A tyrosine on a helix marks this site on the ribosome hibernation promoting factor of an unclassified Candidatus Melainabacteria organism. Around it lie a second tyrosine and a mixture of acidic and basic side chains. The binder is a nanobody, numbered sequentially along its chain. All structures are computed, and every verdict on binding is a prediction from a modeled interface.

Target sequence: MKITIEGKNIELTKALKDYVSEKLTRLQNHYEHIIKGHEVKVKLSVAKNPRITNNNITEVTIFLDGKIIRSEQASEDMYASIDLVADKLDRQIQKYKSKVYRSYQHKERPHPNPELSSKLIDSENGKVAYAEGKIIKSKKFKIHPMAPEEAADQLDLIEHDFYVFINSKTSSINTIYRRKDGNYGLIEPQV

Starting nanobody: DVQLQESGGGLVQAGGSLRLSCAASGSLSSFFYVGWWRQAPGKEREFVARILKDGDIGLADSVKGRFTISIDSAENTLALQMNRLKPEDTAVYYCFATSADKYWGQGTQVTVSS

In silico complex, binder last:
């Protein structure tokens, strides 16, 4: 596991780096065959807006083969936020492990497929504007073909409201999102 | 396997004081982080105070100036001195110790009446 740690509005002390590394190493040891050797990005941020009480924010992104697991947690203490993220990631990796195992057993003799690789846009980072609703962040990413069911699985792993992908059945760009009732919706734009 | 046991909770009037204590079966100085969290009815568990292995102390803004956290190395106990208690401090208070693994106490009830 290759860990990259960055800070925003906070000094990255040895104590913070050691604590993050300790927690992520615990996850790697527990899920060795899933996350060993993969890139992990950590962002530790302190929000400067005085209206934000839980202003210590930890974001962790784990880059797997064509998939991403991401969590963000906040509290009044950065060490507390790191703990909360570690707990959330544990649950997300377990869910990912269960879905991967189920897919393998179902897909015993598949037709050769094109290589699938996906990068996810982190639209949550672009919503730091508090009152005006401005567009303050723009990201570019490659999207790849996958079935809507695979896109739903990916959405569960990234803690976002939606996921954009190429629908492998139609070759069209679709968006999948989580409904409040726990089901998924599929948006199929027409031109 | 570290066991943590809280004591010192109870009912107190607003403006009063309580001292919580947490006894540990293993050395508290071996943990990266020891501290206190609390959970009010219907709310999520929230950070209160912590001490790092190097002695650095962190407190939630809502308790700064009122609460003091300390370790008694001779007794191997973690203490939380709570002064000028308010009704909003009413919660179950949990002792917490961690490095790679996390250990929680059973919790002790603190109730602050008006």
């Amino acid at each position: 596991m290759k860990i990259t740690i960055e800070g925003k509005n906070i000094e990255l002390t040895k104590a913070l780096k050691d604590y993050v590394s300790e927690k992520l190493t615990r996850l790697q040891n527990h899920y060795e065959h899933i996350i060993k050797g993969h890139e992990v990005k950590v962002k530790l941020s302190v929000a400067k807006n005085p209206r934000i009480t839980n202003n210590n924010i930890t974001e962790v992104t784990i880059f797997l083969d064509g998939k991403i697991i991401r969590s963000e947690q906040a509290s009044e203490d950065m060490y507390a936020s790191i703990d909360l993220v570690a707990d959330k990631l544990d649950r997300q990796i377990q869910k990912y492990k269960s879905k991967v195992y189920r897919s393998y057993q179902h897909k015993e003799r598949p037709h050769p497929n094109p290589e699938l690789s996906s990068k996810l846009i982190d639209s949550e980072n672009g919503k730091v504007a508090y009152a005006e609703g401005k567009i303050i962040k723009s990201k570019k990413f490659k999207i790849h073909p996958m079935a809507p069911e695979e896109a739903a699985d990916q959405l569960d792993l990234i803690e976002h409201d939606f996921y954009v992908f190429i629908n492998s059945k139609t070759s069209s760009i679709n968006t999948i999102y989580r409904r409040k009732d726990g089901n998924y919706g599929l948006i199929e734009p027409q031109v | 396997d570290v066991q943590l046991q809280e004591s010192g909770g109870g009912l107190v009037q607003a403006g009063g004081s309580l001292r919580l204590s947490c006894a540990a079966s293993g050395s508290l100085s071996s943990f990266f982080y020891v501290g206190w969290w609390r959970q009010a009815p219907g709310k999520e568990r929230e950070f209160v105070a912590r001490i790092l292995k190097d002695g650095d102390i962190g407190l939630a803004d809502s308790v700064k100036g009122r609460f003091t956290i300390s370790i008694d190395s001779a007794e191997n106990t973690l203490a939380l001195q709570m002064n000028r208690l308010k009704p909003e401090d009413t919660a179950v208070y949990y002792c917490f110790a961690t490095s790679a693994d996390k250990y929680w106490g059973q919790g002790t009830q603190v109730t602050v009446s008006s």

That tyrosine is the target's Y19, on a helical face with A15, E22, K23 and R26. Another helix supplies Y79, A80, D83, L84 and D87, preceded by a loop carrying E76 and D77. Each trial alters the template, meaning the best design so far, and substitutions always refer to the nanobody.

The first trial is F96H/S99Y/K102S, all in CDR3. F96 rests on target D83, the backbone of S99 hydrogen-bonds to K23, and K102 forms a salt bridge with D87. Compared with the template, this binder shows a predicted gain in affinity, and it becomes the new template. H96 and Y99 make only light contact, while S102 hydrogen-bonds to target K23. Binder Y33 and T98 gain hydrogen bonds to D83 and Y19, respectively. This network may outweigh the lost salt bridge, though no single substitution can take the credit.

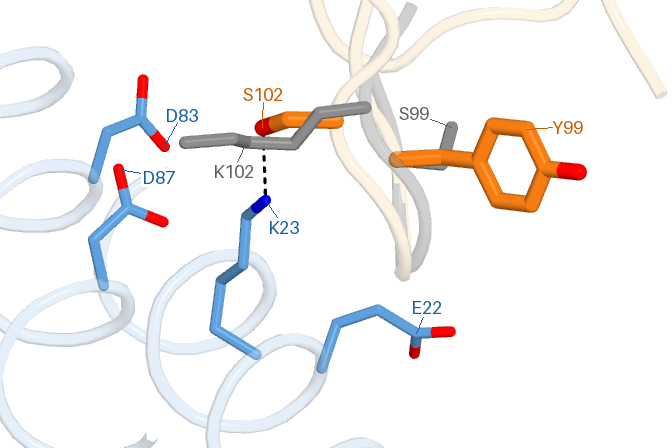
K102S and S99Y near target E22, K23, D83 and D87, with old side chains gray, new ones orange and target residues blue. Here and below, any dashes link polar atoms that lie close in one sampled model; the description keeps to bonds found in a majority of the models.

F32Y changes a CDR1 ring that lies against target D18 and Y19. Interaction is predicted to be strongly disfavored, and no reliable pose emerges. The only addition is a hydroxyl, which may lack room or a partner here.

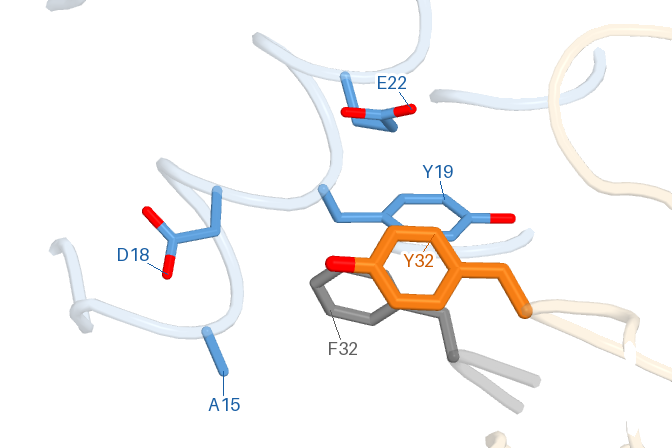
F32Y beside target A15, D18, Y19 and E22.

F32Y/A100E/D101Y pairs that substitution with two in CDR3, where A100 touches target E22 and R26, and D101 forms a salt bridge with R26. The combination likely disfavors complex formation severely, and its placement is uncertain. Since F32Y is damaging alone, we learn little about the other two.

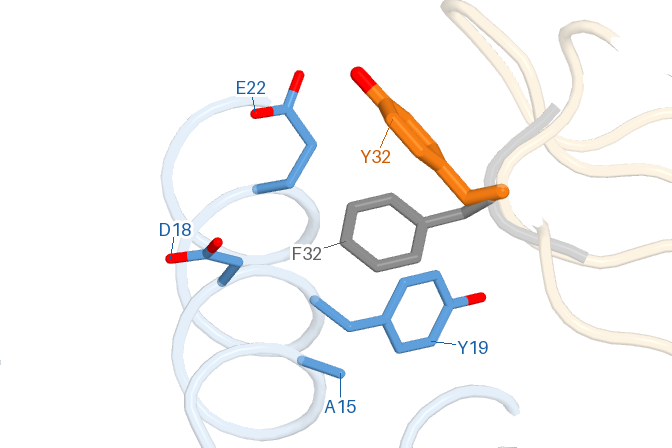
F32Y, laid onto the template's pose, near target A15, D18, Y19 and E22.

Y33S removes a CDR1 ring that contacts target Y19, Y79 and D83 and hydrogen-bonds to D83. The modeled association is stronger, and the template now carries S33. The serine just grazes Y19, binder T98 loses its bond to Y19, and the Y99 backbone gains one to K23. Contacts alone do not explain the gain, but less bulk may let neighboring residues settle.

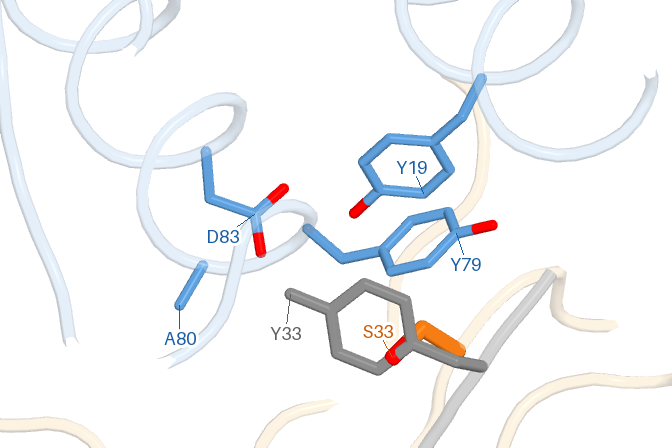
Y33S among target Y19, Y79, A80 and D83.

Y99M replaces a CDR3 residue that leans on target E22 and bonds to K23 through its backbone. Predicted binding is about the same, so Y99 stays. Methionine keeps the backbone bond and rests on target R26 instead, while binder D101 approaches the like-charged D90. The backbone may matter more here than the side chain.

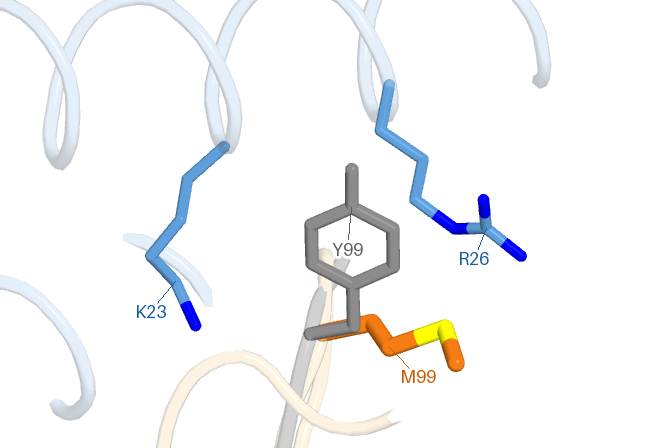
Y99M near target K23 and R26, with the old binder laid onto the new pose.

H96F restores the original phenylalanine where histidine only brushes target D83. Against the template, this binder shows a large predicted loss of affinity. Yet F96 packs against D83, and binder S33 closes on Y19. Contact is not always benefit: a carboxylate probably prefers a polar imidazole to a nonpolar ring.

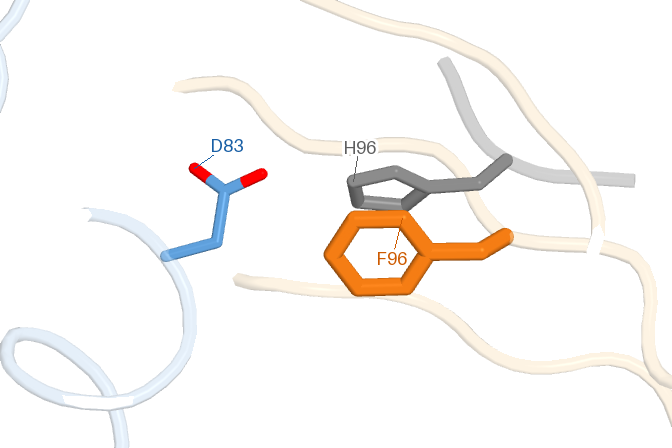
H96F beside target D83.

A100D puts an acid in place of the methyl group touching target E22 and R26. Interaction is expected to be disfavored. D100 hardly reaches R26, binder Y99 moves against that arginine, and D101 nears target D90. Repulsion from E22 may be shifting the loop.

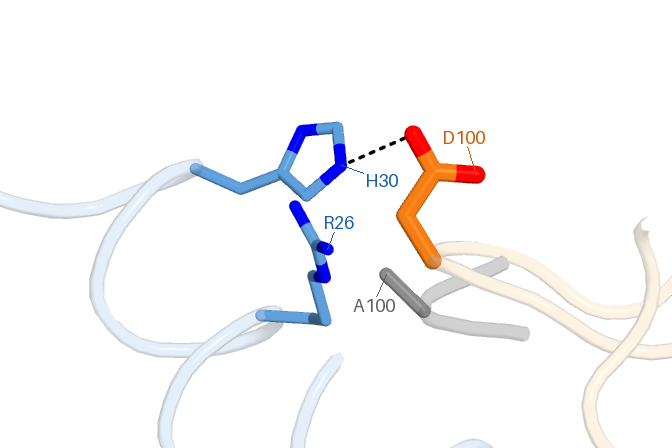
A100D near target R26 and H30, with the old binder laid onto the new pose.

A100E tries a longer acid at the same spot by target E22 and R26. It likely disfavors complex formation by a wide margin. E100 lies against R26 without a salt bridge, and binder Y99 loses its backbone bond to K23. Both acids suggest that a nearby arginine does not guarantee a welcome for negative charge.

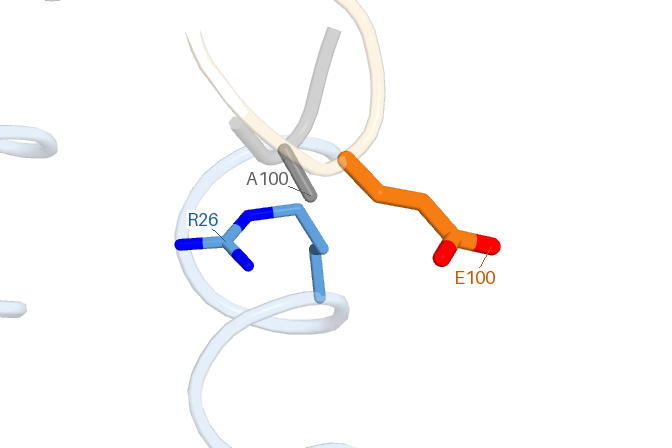
A100E beside target R26, with the old binder laid onto the new pose.

Next is L28I/A100G/S102K. L28, in CDR1, has no lasting target contact, A100 touches E22 and R26, and S102 hydrogen-bonds to K23. The computed association is far weaker, with no dependable pose. Glycine may loosen the loop and lysine may repel target K23, but the effects cannot be separated.

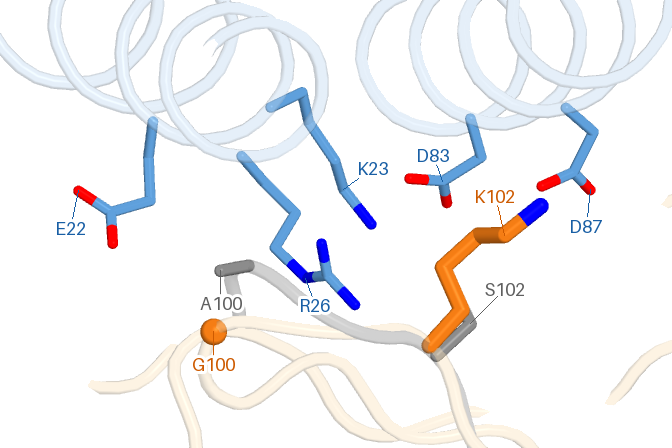
S102K and A100G, laid onto the template's pose, near target E22, K23, R26, D83 and D87.

R50K alters the CDR2 arginine that forms a salt bridge with target D77 and lies against Y79. Predicted binding is much weaker, and the complex cannot be placed reliably. Lysine keeps the charge, so the reach and flat, multiply bonding guanidinium of arginine probably matter.

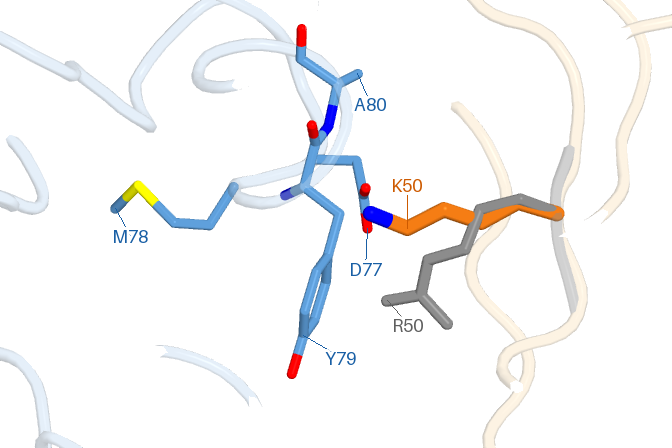
R50K, laid onto the template's pose, near target D77, M78, Y79 and A80.

L52Y/S102P changes a CDR2 leucine resting on target Y79 and the serine bonded to K23. Relative to the template, this binder shows a steep predicted loss of affinity and has no trustworthy pose. Tyrosine could crowd Y79, while proline removes a hydroxyl and constrains the backbone. Either could be responsible.

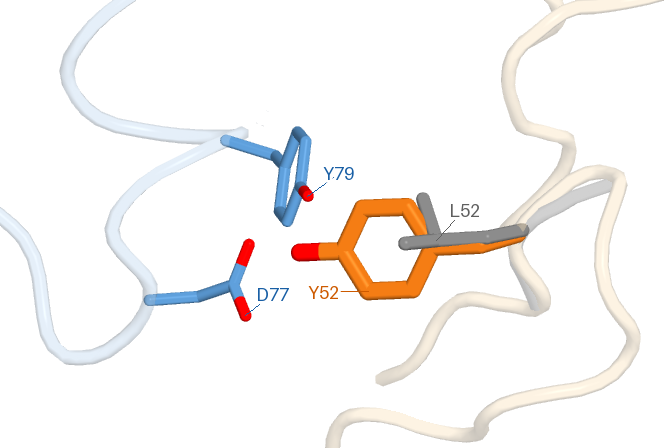
L52Y, laid onto the template's pose, near target D77 and Y79.

In S33L/Y99A/D101S, the outgoing S33 grazes target Y19, Y99 contacts E22 and K23, and D101 pairs with R26. Interaction is predicted to be disfavored. L33 packs against both target tyrosines, A99 retains the backbone bond to K23, and S101 hydrogen-bonds to R26. The lost salt bridge, the smaller residue at 99 and renewed bulk at 33 are all plausible costs.

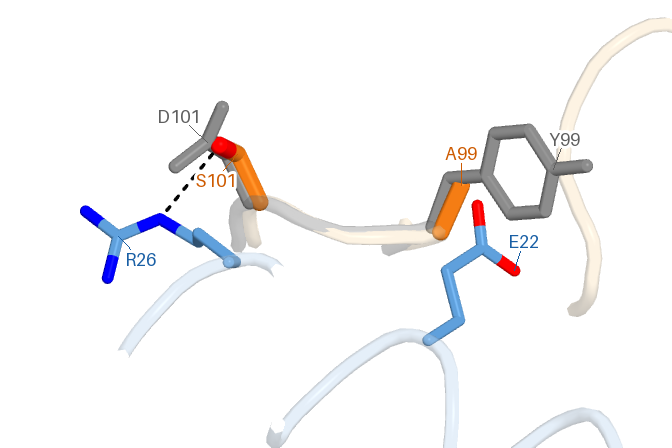
Y99A and D101S near target E22 and R26.

G58A/T98S involves a CDR2 glycine that skims target D77 and a CDR3 threonine hydrogen-bonded to K23. The pair likely favors complex formation, and both enter the template. A58 still only skims D77, whereas S98 hydrogen-bonds to target Y19, K23 and D83, linking the two helices. Shedding a methyl may free the hydroxyl to reach all three, although A58 could also contribute.

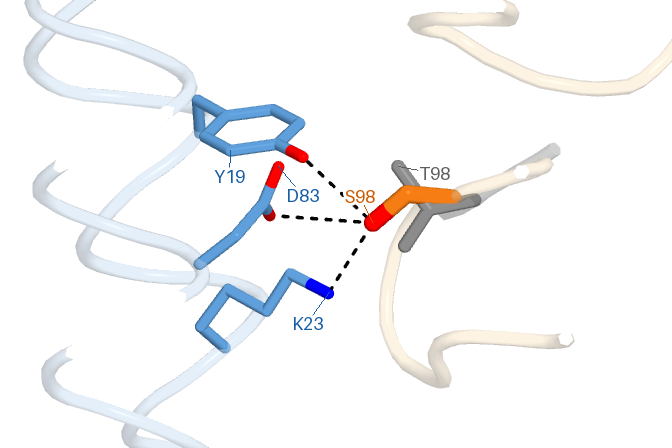
T98S among target Y19, K23 and D83.

S98Y/A100W/S102H places rings at three small CDR3 positions. S98 bonds to target Y19, K23 and D83, A100 touches R26, and S102 bonds to K23. The modeled association is far weaker, and the pose is unresolved. Together the rings probably crowd the loop and disrupt its hydrogen bonds.

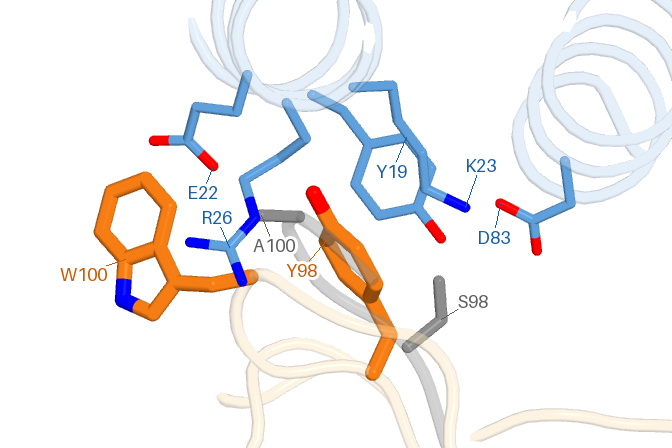
S98Y and A100W near target Y19, E22, K23, R26 and D83.

F32I replaces the ring that now sits against target A15, Y19 and Y79. Binding is expected to be weaker. Isoleucine retains only the Y19 contact. Taken with F32Y, this suggests a patch that suits a broad, wholly nonpolar ring.

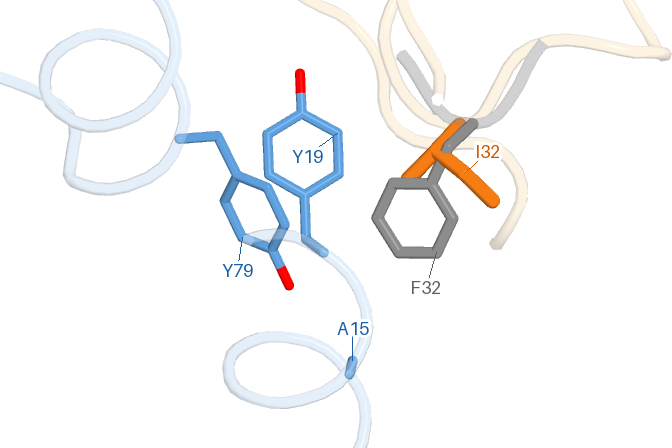
F32I among target A15, Y19 and Y79.

H96F/A100S changes residues that pack against target D83 and R26, respectively. Compared with the template, this binder shows a large predicted drop in affinity, and its position is uncertain. H96F was already costly alone, so S100 cannot be judged.

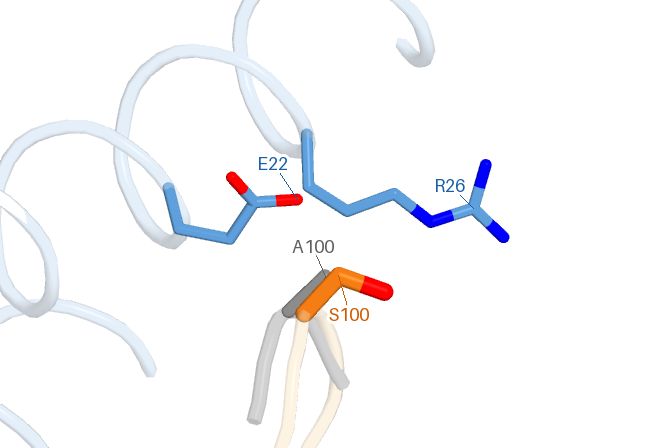
A100S, laid onto the template's pose, near target E22 and R26.

S98M/D101Q/S102D alters the serine bonded to target Y19, K23 and D83, the aspartate paired with R26, and the serine bonded to K23. Interaction is predicted to be heavily disfavored, and no credible pose results. Methionine lacks the hydroxyl and glutamine the charge, so several polar links may fail at once.

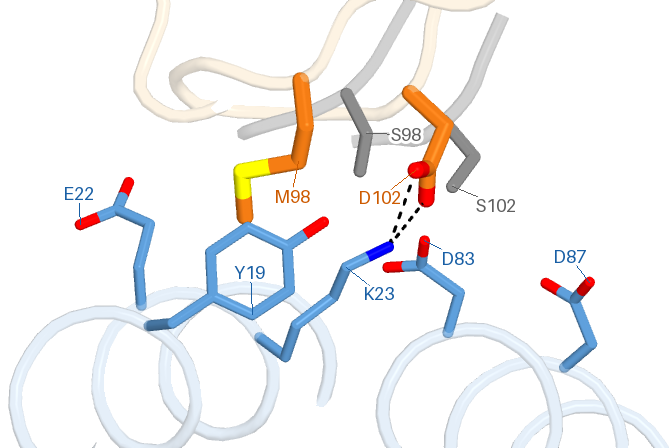
S98M and S102D near target Y19, E22, K23, D83 and D87.

The best design therefore carries Y33S/G58A/F96H/T98S/S99Y/K102S. Its modeled interface is confident, and it is predicted to bind far better than the starting nanobody.

Final nanobody: DVQLQESGGGLVQAGGSLRLSCAASGSLSSFFSVGWWRQAPGKEREFVARILKDGDIALADSVKGRFTISIDSAENTLALQMNRLKPEDTAVYYCHASYADSYWGQGTQVTVSS

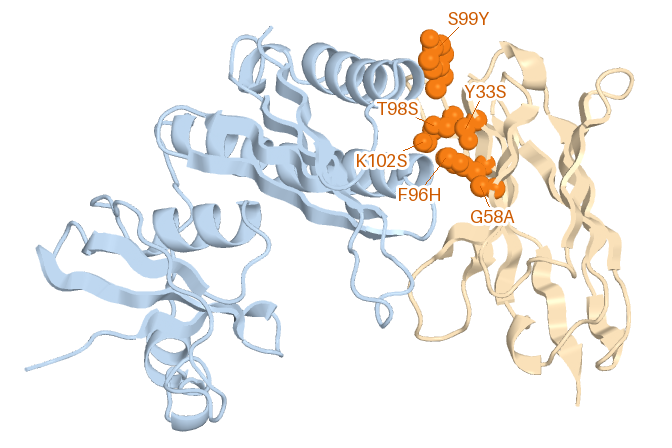
The final complex, with the target pale blue, the binder pale orange and side chains that differ from the start as orange spheres.

The predictions favor a binder with a compact polar center and nonpolar support. In CDR3 they favor histidine at 96 against target D83, serine at 98 among Y19, K23 and D83, and alanine at 100 against R26. Serine at 102 bonds to K23 and aspartate at 101 pairs with R26, though neither is tested alone. Position 99 bonds through its backbone and accepts tyrosine or methionine.

Outside CDR3, they favor phenylalanine at 32 against target A15, Y19 and Y79, a small serine at 33, and arginine at 50 for D77. Binder L52 covers Y79, while the untested framework residues W37 and F47 cover A80, L84 and D77. The predictions argue against tyrosine or isoleucine at 32, lysine at 50, phenylalanine at 96, acids at 100, and several bulky side chains together in CDR3.